# A helical minibinder against ribosomal RNA large subunit methyltransferase H

The starting design was a 79-residue minibinder with two helices, helix 1 and helix 2, separated by a long stretch rich in acidic residues. It could not be placed reliably on its target, bacterial ribosomal RNA large subunit methyltransferase H. All structures and binding outcomes here were computed, with no affinity measurements behind them.

Target sequence: MPIKICAVGYDKKDPLSQQAEDYLMRGGKRLGATIVPVAEAKRKKNQNDADHRQFEGEKLLAASERCYRIAMDARGKMFSSEQFASQLEKLQNQGQNIAFLIGGATGLSDDVKKTADLMLSLSPMTLPHRLALCFLSEQLYRCAEIWRGGPYHK

Starting binder sequence: HDDDEDLYRALLRFRQRLQRRLRARRARRRRGSSSFNFDDGDDDDDEAEEDEEEDERFAASLRFLAQMLAQLRRRMASQ

Each round made substitutions in the current lead, initially the starting design, and was judged against it.

## Along the binder's two helices

Round 1 introduced Arg17Phe in helix 1, which was predicted to impair binding. An aromatic ring replaced a flexible positive side chain, but neither version had a dependable placement, so no contact could explain the result.

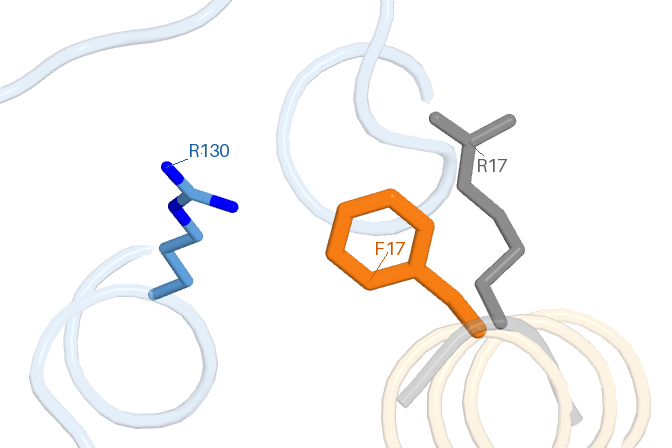
Arg17Phe near target Arg130, with the old binder laid onto the new pose; close-ups show the old side chain in gray, the new one in orange and target residues in blue. Here and below, any dashes link polar atoms that lie close in one sampled model; the discussion ignores those that don't recur across predictions.

Round 2 paired Arg13Lys in helix 1 with Arg57Phe in helix 2, and the variant was predicted to bind worse. The first substitution kept a positive charge and the second removed one. The binder's position remained uncertain.

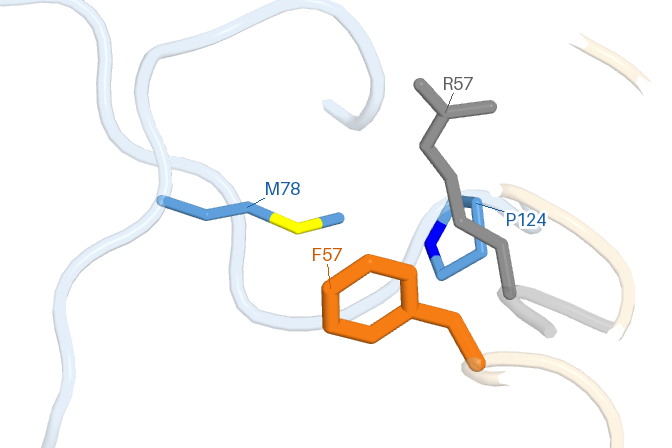
Arg57Phe with target Met78 and Pro124, the old binder overlaid on the new pose.

In round 3, Leu11Asn and Phe14Ser together were computed to be unfavorable. Both put small polar groups in place of hydrophobic ones on helix 1, perhaps removing surface that could be buried, though no trustworthy interface was available to check this.

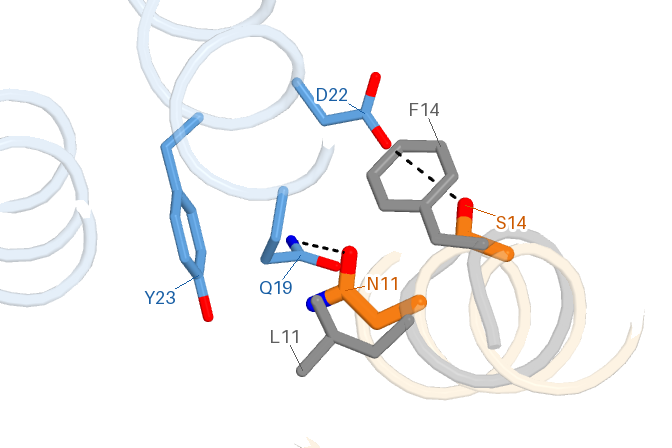
Phe14Ser and Leu11Asn with target Gln19, Asp22 and Tyr23, the old binder overlaid on the new pose.

With Leu18Gln in round 4, the binder was predicted to bind more weakly. This made another helix 1 position polar, and the placement stayed unresolved.

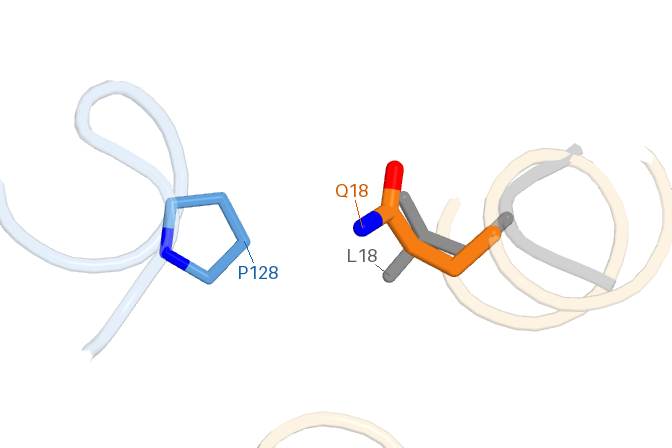
Leu18Gln with target Pro128, the old binder overlaid on the new pose.

Round 5 combined Phe14Gln and Arg17Trp, a pair predicted to impair binding. Helix 1 lost an aromatic side chain and gained another a turn away, without finding a definite site.

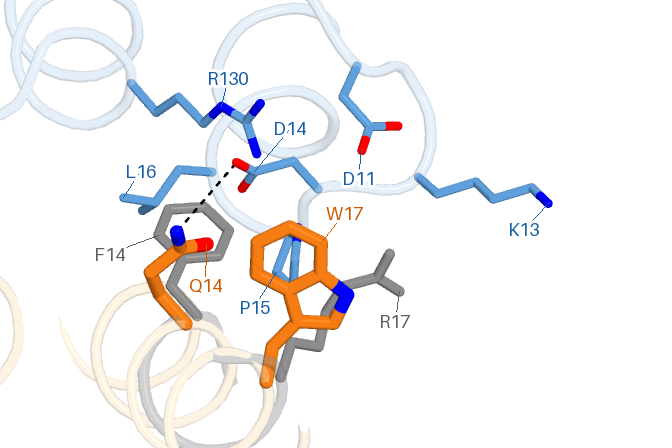
Phe14Gln and Arg17Trp near target Lys13, Pro15, Leu16 and Arg130, the old binder overlaid on the new pose.

Phe64Gly and Leu65Ser, in round 6, gave a design predicted to bind worse. They stripped hydrophobic bulk from helix 2, and glycine tends to destabilize helices. Either effect might have mattered, but the pose was too uncertain to tell.

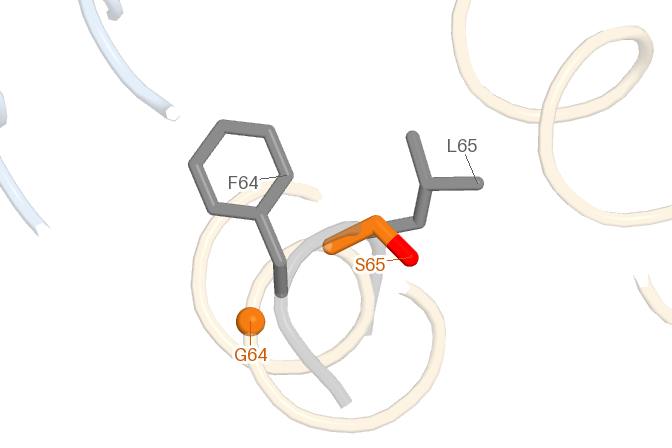
Phe64Gly and Leu65Ser, the old binder overlaid on the new pose, with no target residue near enough to draw.

Round 7 tried Leu7Lys with Leu18Met and was computed to be unfavorable. Lysine brought charge to a hydrophobic position in helix 1, while methionine was a milder change. There were still no reliable contacts to interpret.

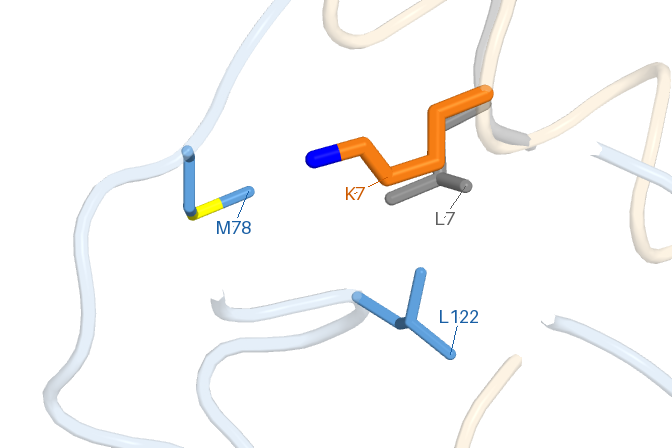
Leu7Lys with target Met78 and Leu122, the old binder overlaid on the new pose.

The Phe58Glu variant of round 8 was predicted to bind more weakly. It exchanged a helix 2 ring for a carboxylate and also lacked a settled position. The starting design remained the current lead.

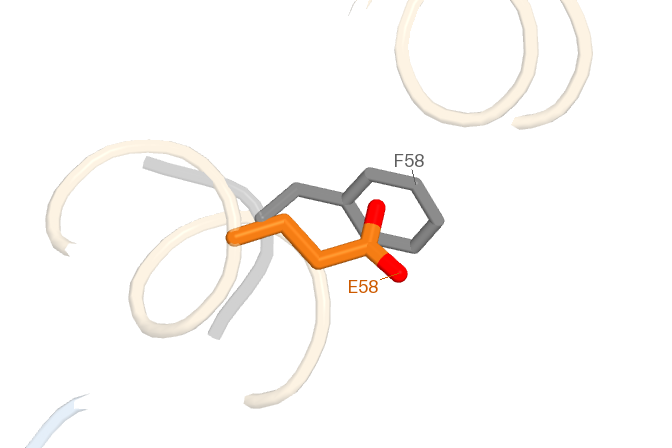
Phe58Glu, the old binder overlaid on the new pose, with no target residue near enough to draw.

## The early turns of helix 1

Round 9 made the substitution Asp3Ala, which was predicted to improve binding greatly. The binder now took up a defined position, with Ala3 just grazing target Met78 and Pro124. Such light contact seemed too little to explain the gain. More plausibly, a carboxylate was costly beside these nonpolar residues, and removing it let the helix settle. This variant became the current lead.

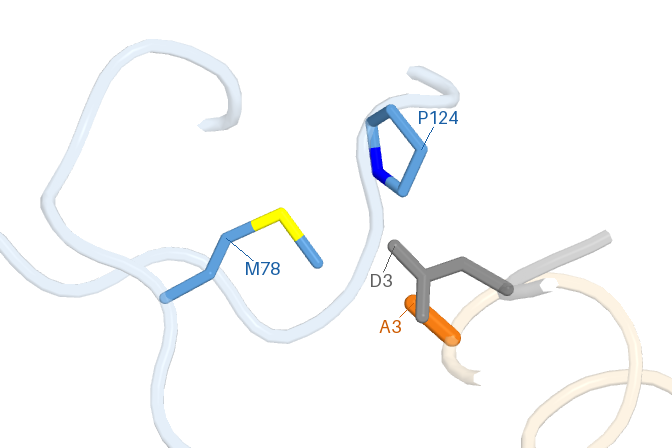
Asp3Ala with target Met78 and Pro124.

In round 10, Ala10Phe was predicted to bind far worse. Binder Ala10 had rested against target Phe135, and with phenylalanine the binder lost its defined placement. The likely reason was crowding, since a space that suited a methyl group might not admit a ring.

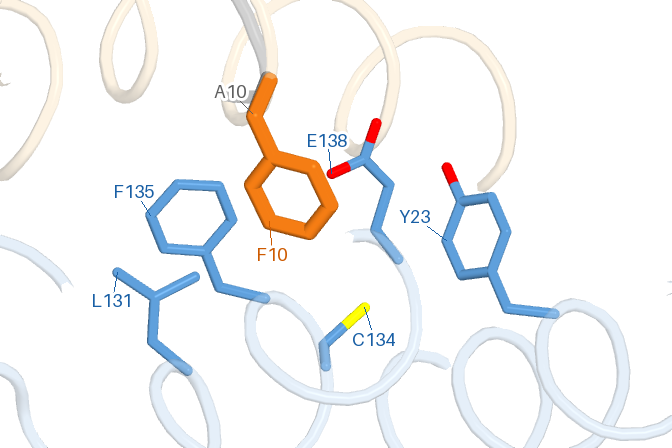
Ala10Phe laid onto the earlier pose, with target Tyr23, Leu131, Cys134, Phe135 and Glu138.

## Helix 2 beside target Pro15

Phe58Gln, in round 11, was computed to be strongly unfavorable. Binder Phe58 had lain against target Pro15, whereas the glutamine variant could not be positioned with confidence. Aromatic rings stack well on proline, and a polar amide was probably a poor replacement, as the glutamate of round 8 may also have been.

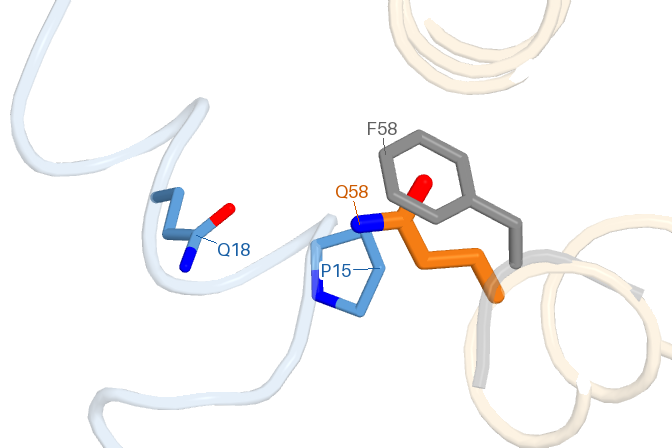
Phe58Gln laid onto the earlier pose, with target Pro15 and Gln18.

Round 12 tested Arg57Tyr, which was predicted to impair binding severely. Binder Arg57 had leaned on target Lys13 and Pro15, despite sharing the lysine's positive charge. Tyrosine removed that possible repulsion, yet the pose became unreliable. The long, flexible arginine may have fitted better than a rigid ring, though the contacts did not settle this.

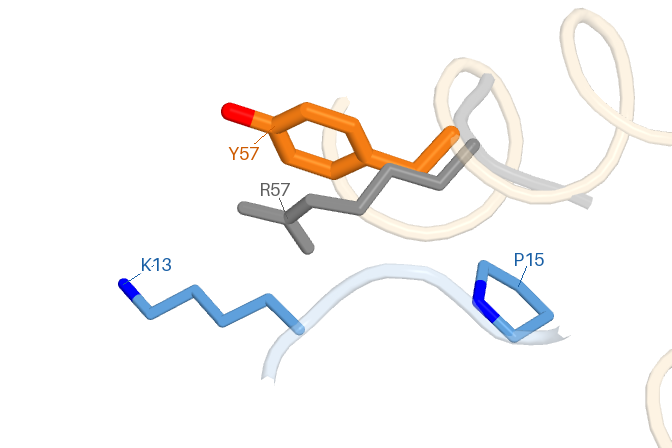
Arg57Tyr laid onto the earlier pose, with target Lys13 and Pro15.

## The target loops around Phe79 and Pro124

With Asp6Arg in round 13, the binder was predicted to bind more tightly. Asp6, in helix 1, had made no lasting contact, while arginine formed a hydrogen bond to the backbone of target Phe79. Its greater reach and its ability to donate to a backbone carbonyl probably explained the gain. The current lead now carried Asp3Ala and Asp6Arg.

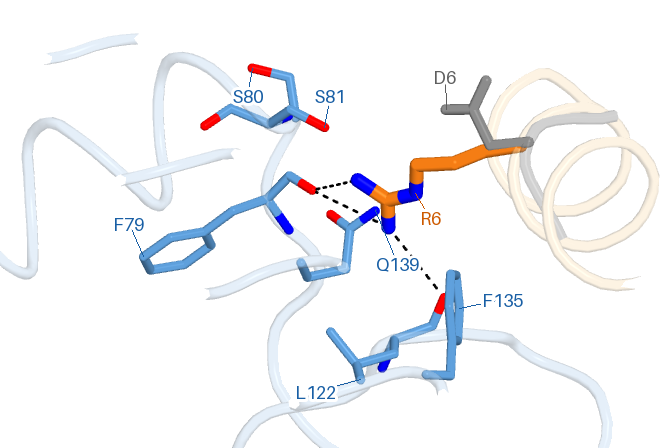
Asp6Arg with target Phe79, Ser80, Ser81, Leu122, Phe135 and Gln139.

Round 14 joined Phe64Tyr and Arg75Trp in helix 2, and the pair was predicted to bind worse. Binder Phe64 had nestled against target Leu16, Pro128, Arg130 and Leu131, and tyrosine kept all but Leu131. Trp75 retained the arginine's contact with target Pro124 and added target Met125. Elsewhere, binder Arg13 lost its hydrogen bond to target Tyr152. The added hydroxyl may have suited a largely nonpolar patch poorly, but neither substitution was tested alone.

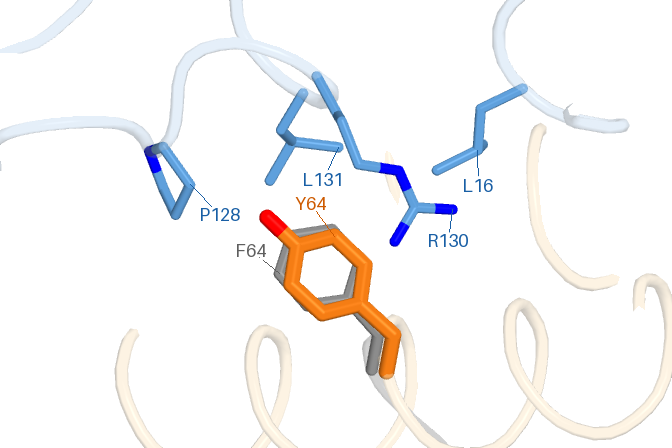
Phe64Tyr with target Leu16, Pro128, Arg130 and Leu131.

In round 15, Asp4Trp and Met68His together were predicted to improve binding. In helix 1, Asp4 had only brushed target Ser123 and Pro124, whereas tryptophan lay against target Pro124 and Met125. In helix 2, His68 kept the methionine's contacts with target Pro128 and Leu131.

The surroundings shifted too. Binder Ala3 settled onto target Pro124, and binder Arg6 onto target Ser80 and Phe135. Binder Phe14, Leu65 and Arg75 lost contact with target Leu131, Leu16 and Pro124, respectively. Covering a nonpolar loop with an indole ring was a plausible source of the gain, but the histidine's share could not be separated. Both substitutions entered the current lead.

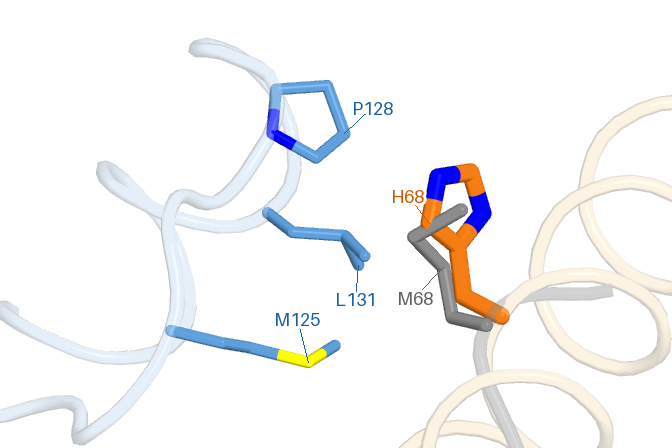
Met68His with target Met125, Pro128 and Leu131.

## Facing target Pro15 and Phe135

Round 16 applied Phe58Gln to this newer lead, and the variant was predicted to bind much more weakly. The binder kept a defined pose, but glutamine scarcely reached target Pro15, which the ring had covered. In helix 1, Ala3 lost contact with target Met78, and Arg6 lost both its hydrogen bond to the target Phe79 backbone and its contact with target Ser80. These distant losses suggested that Phe58 helped seat the whole binder.

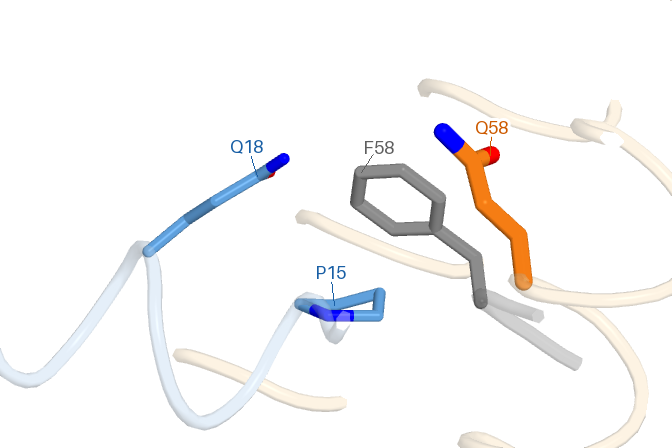
Phe58Gln with target Pro15 and Gln18.

Ala10Phe and Leu18Phe, combined in round 17, were computed to be highly unfavorable. Binder Ala10 had touched target Phe135, and binder Leu18 had sat against target Pro15 and Leu16. With both enlarged, no dependable placement remained. Ala10Phe alone had done the same to an earlier lead, so crowding there could have been sufficient, leaving the effect of Leu18Phe unknown.

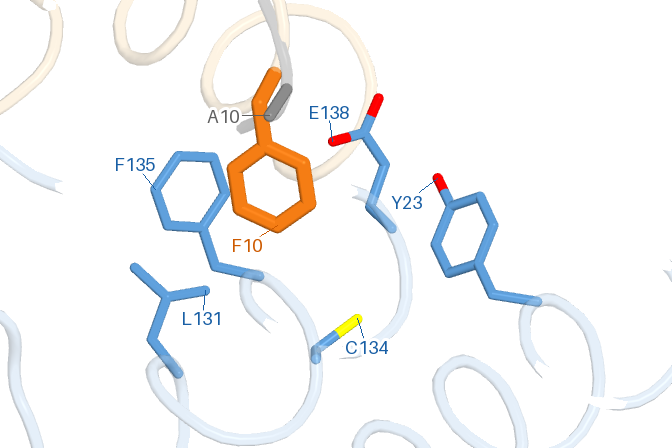
Ala10Phe laid onto the earlier pose, with target Tyr23, Leu131, Cys134, Phe135 and Glu138.

## The resulting interface

The best design overall came from round 15 and carried Asp3Ala, Asp4Trp, Asp6Arg and Met68His. It was predicted to bind far better than the start, through a confidently modelled interface.

Final binder sequence: HDAWERLYRALLRFRQRLQRRLRARRARRRRGSSSFNFDDGDDDDDEAEEDEEEDERFAASLRFLAQHLAQLRRRMASQ

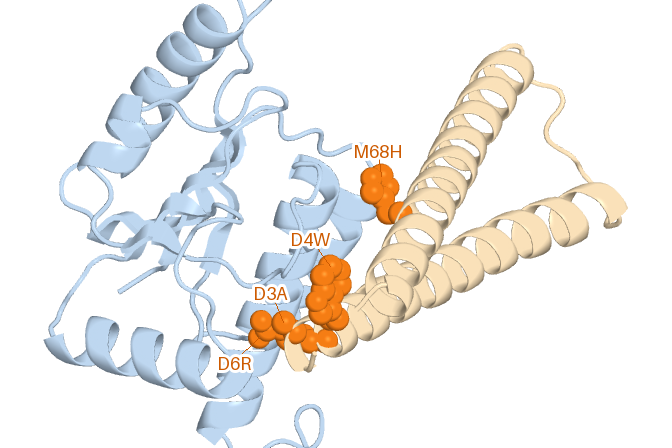
The final complex, with the target in pale blue, the binder in pale orange and side chains that differ from the start as orange spheres.

The predictions favored replacing the aspartates early in helix 1. Binder position 3 suited a small nonpolar residue beside target Met78 and Pro124. Position 4 accepted tryptophan against target Pro124 and Met125, although only alongside His68. Position 6 favored a long hydrogen-bond donor: in the final model, arginine bonded to the backbones of target Phe79 and Leu122, and to target Ser81 and Gln139.

The modelled center was largely hydrophobic. Binder Leu7, Ala10 and Phe14 gathered around target Phe135, while binder Leu11, Phe64 and His68 met target Leu131. Binder Leu18 and Phe58 covered target Pro15. At the polar edge, binder Arg17 formed a salt bridge with target Asp22, and binder Ser61 hydrogen-bonded to target Arg130.

The clearest changes to avoid, according to the predictions, were a bulky ring at binder position 10, a polar replacement for Phe58, and tyrosine in place of Arg57. Overall, they favored a binder that kept its hydrophobic face, stayed small opposite target Phe135, and offered the target's loops nonpolar surface and hydrogen-bond donors instead of carboxylates.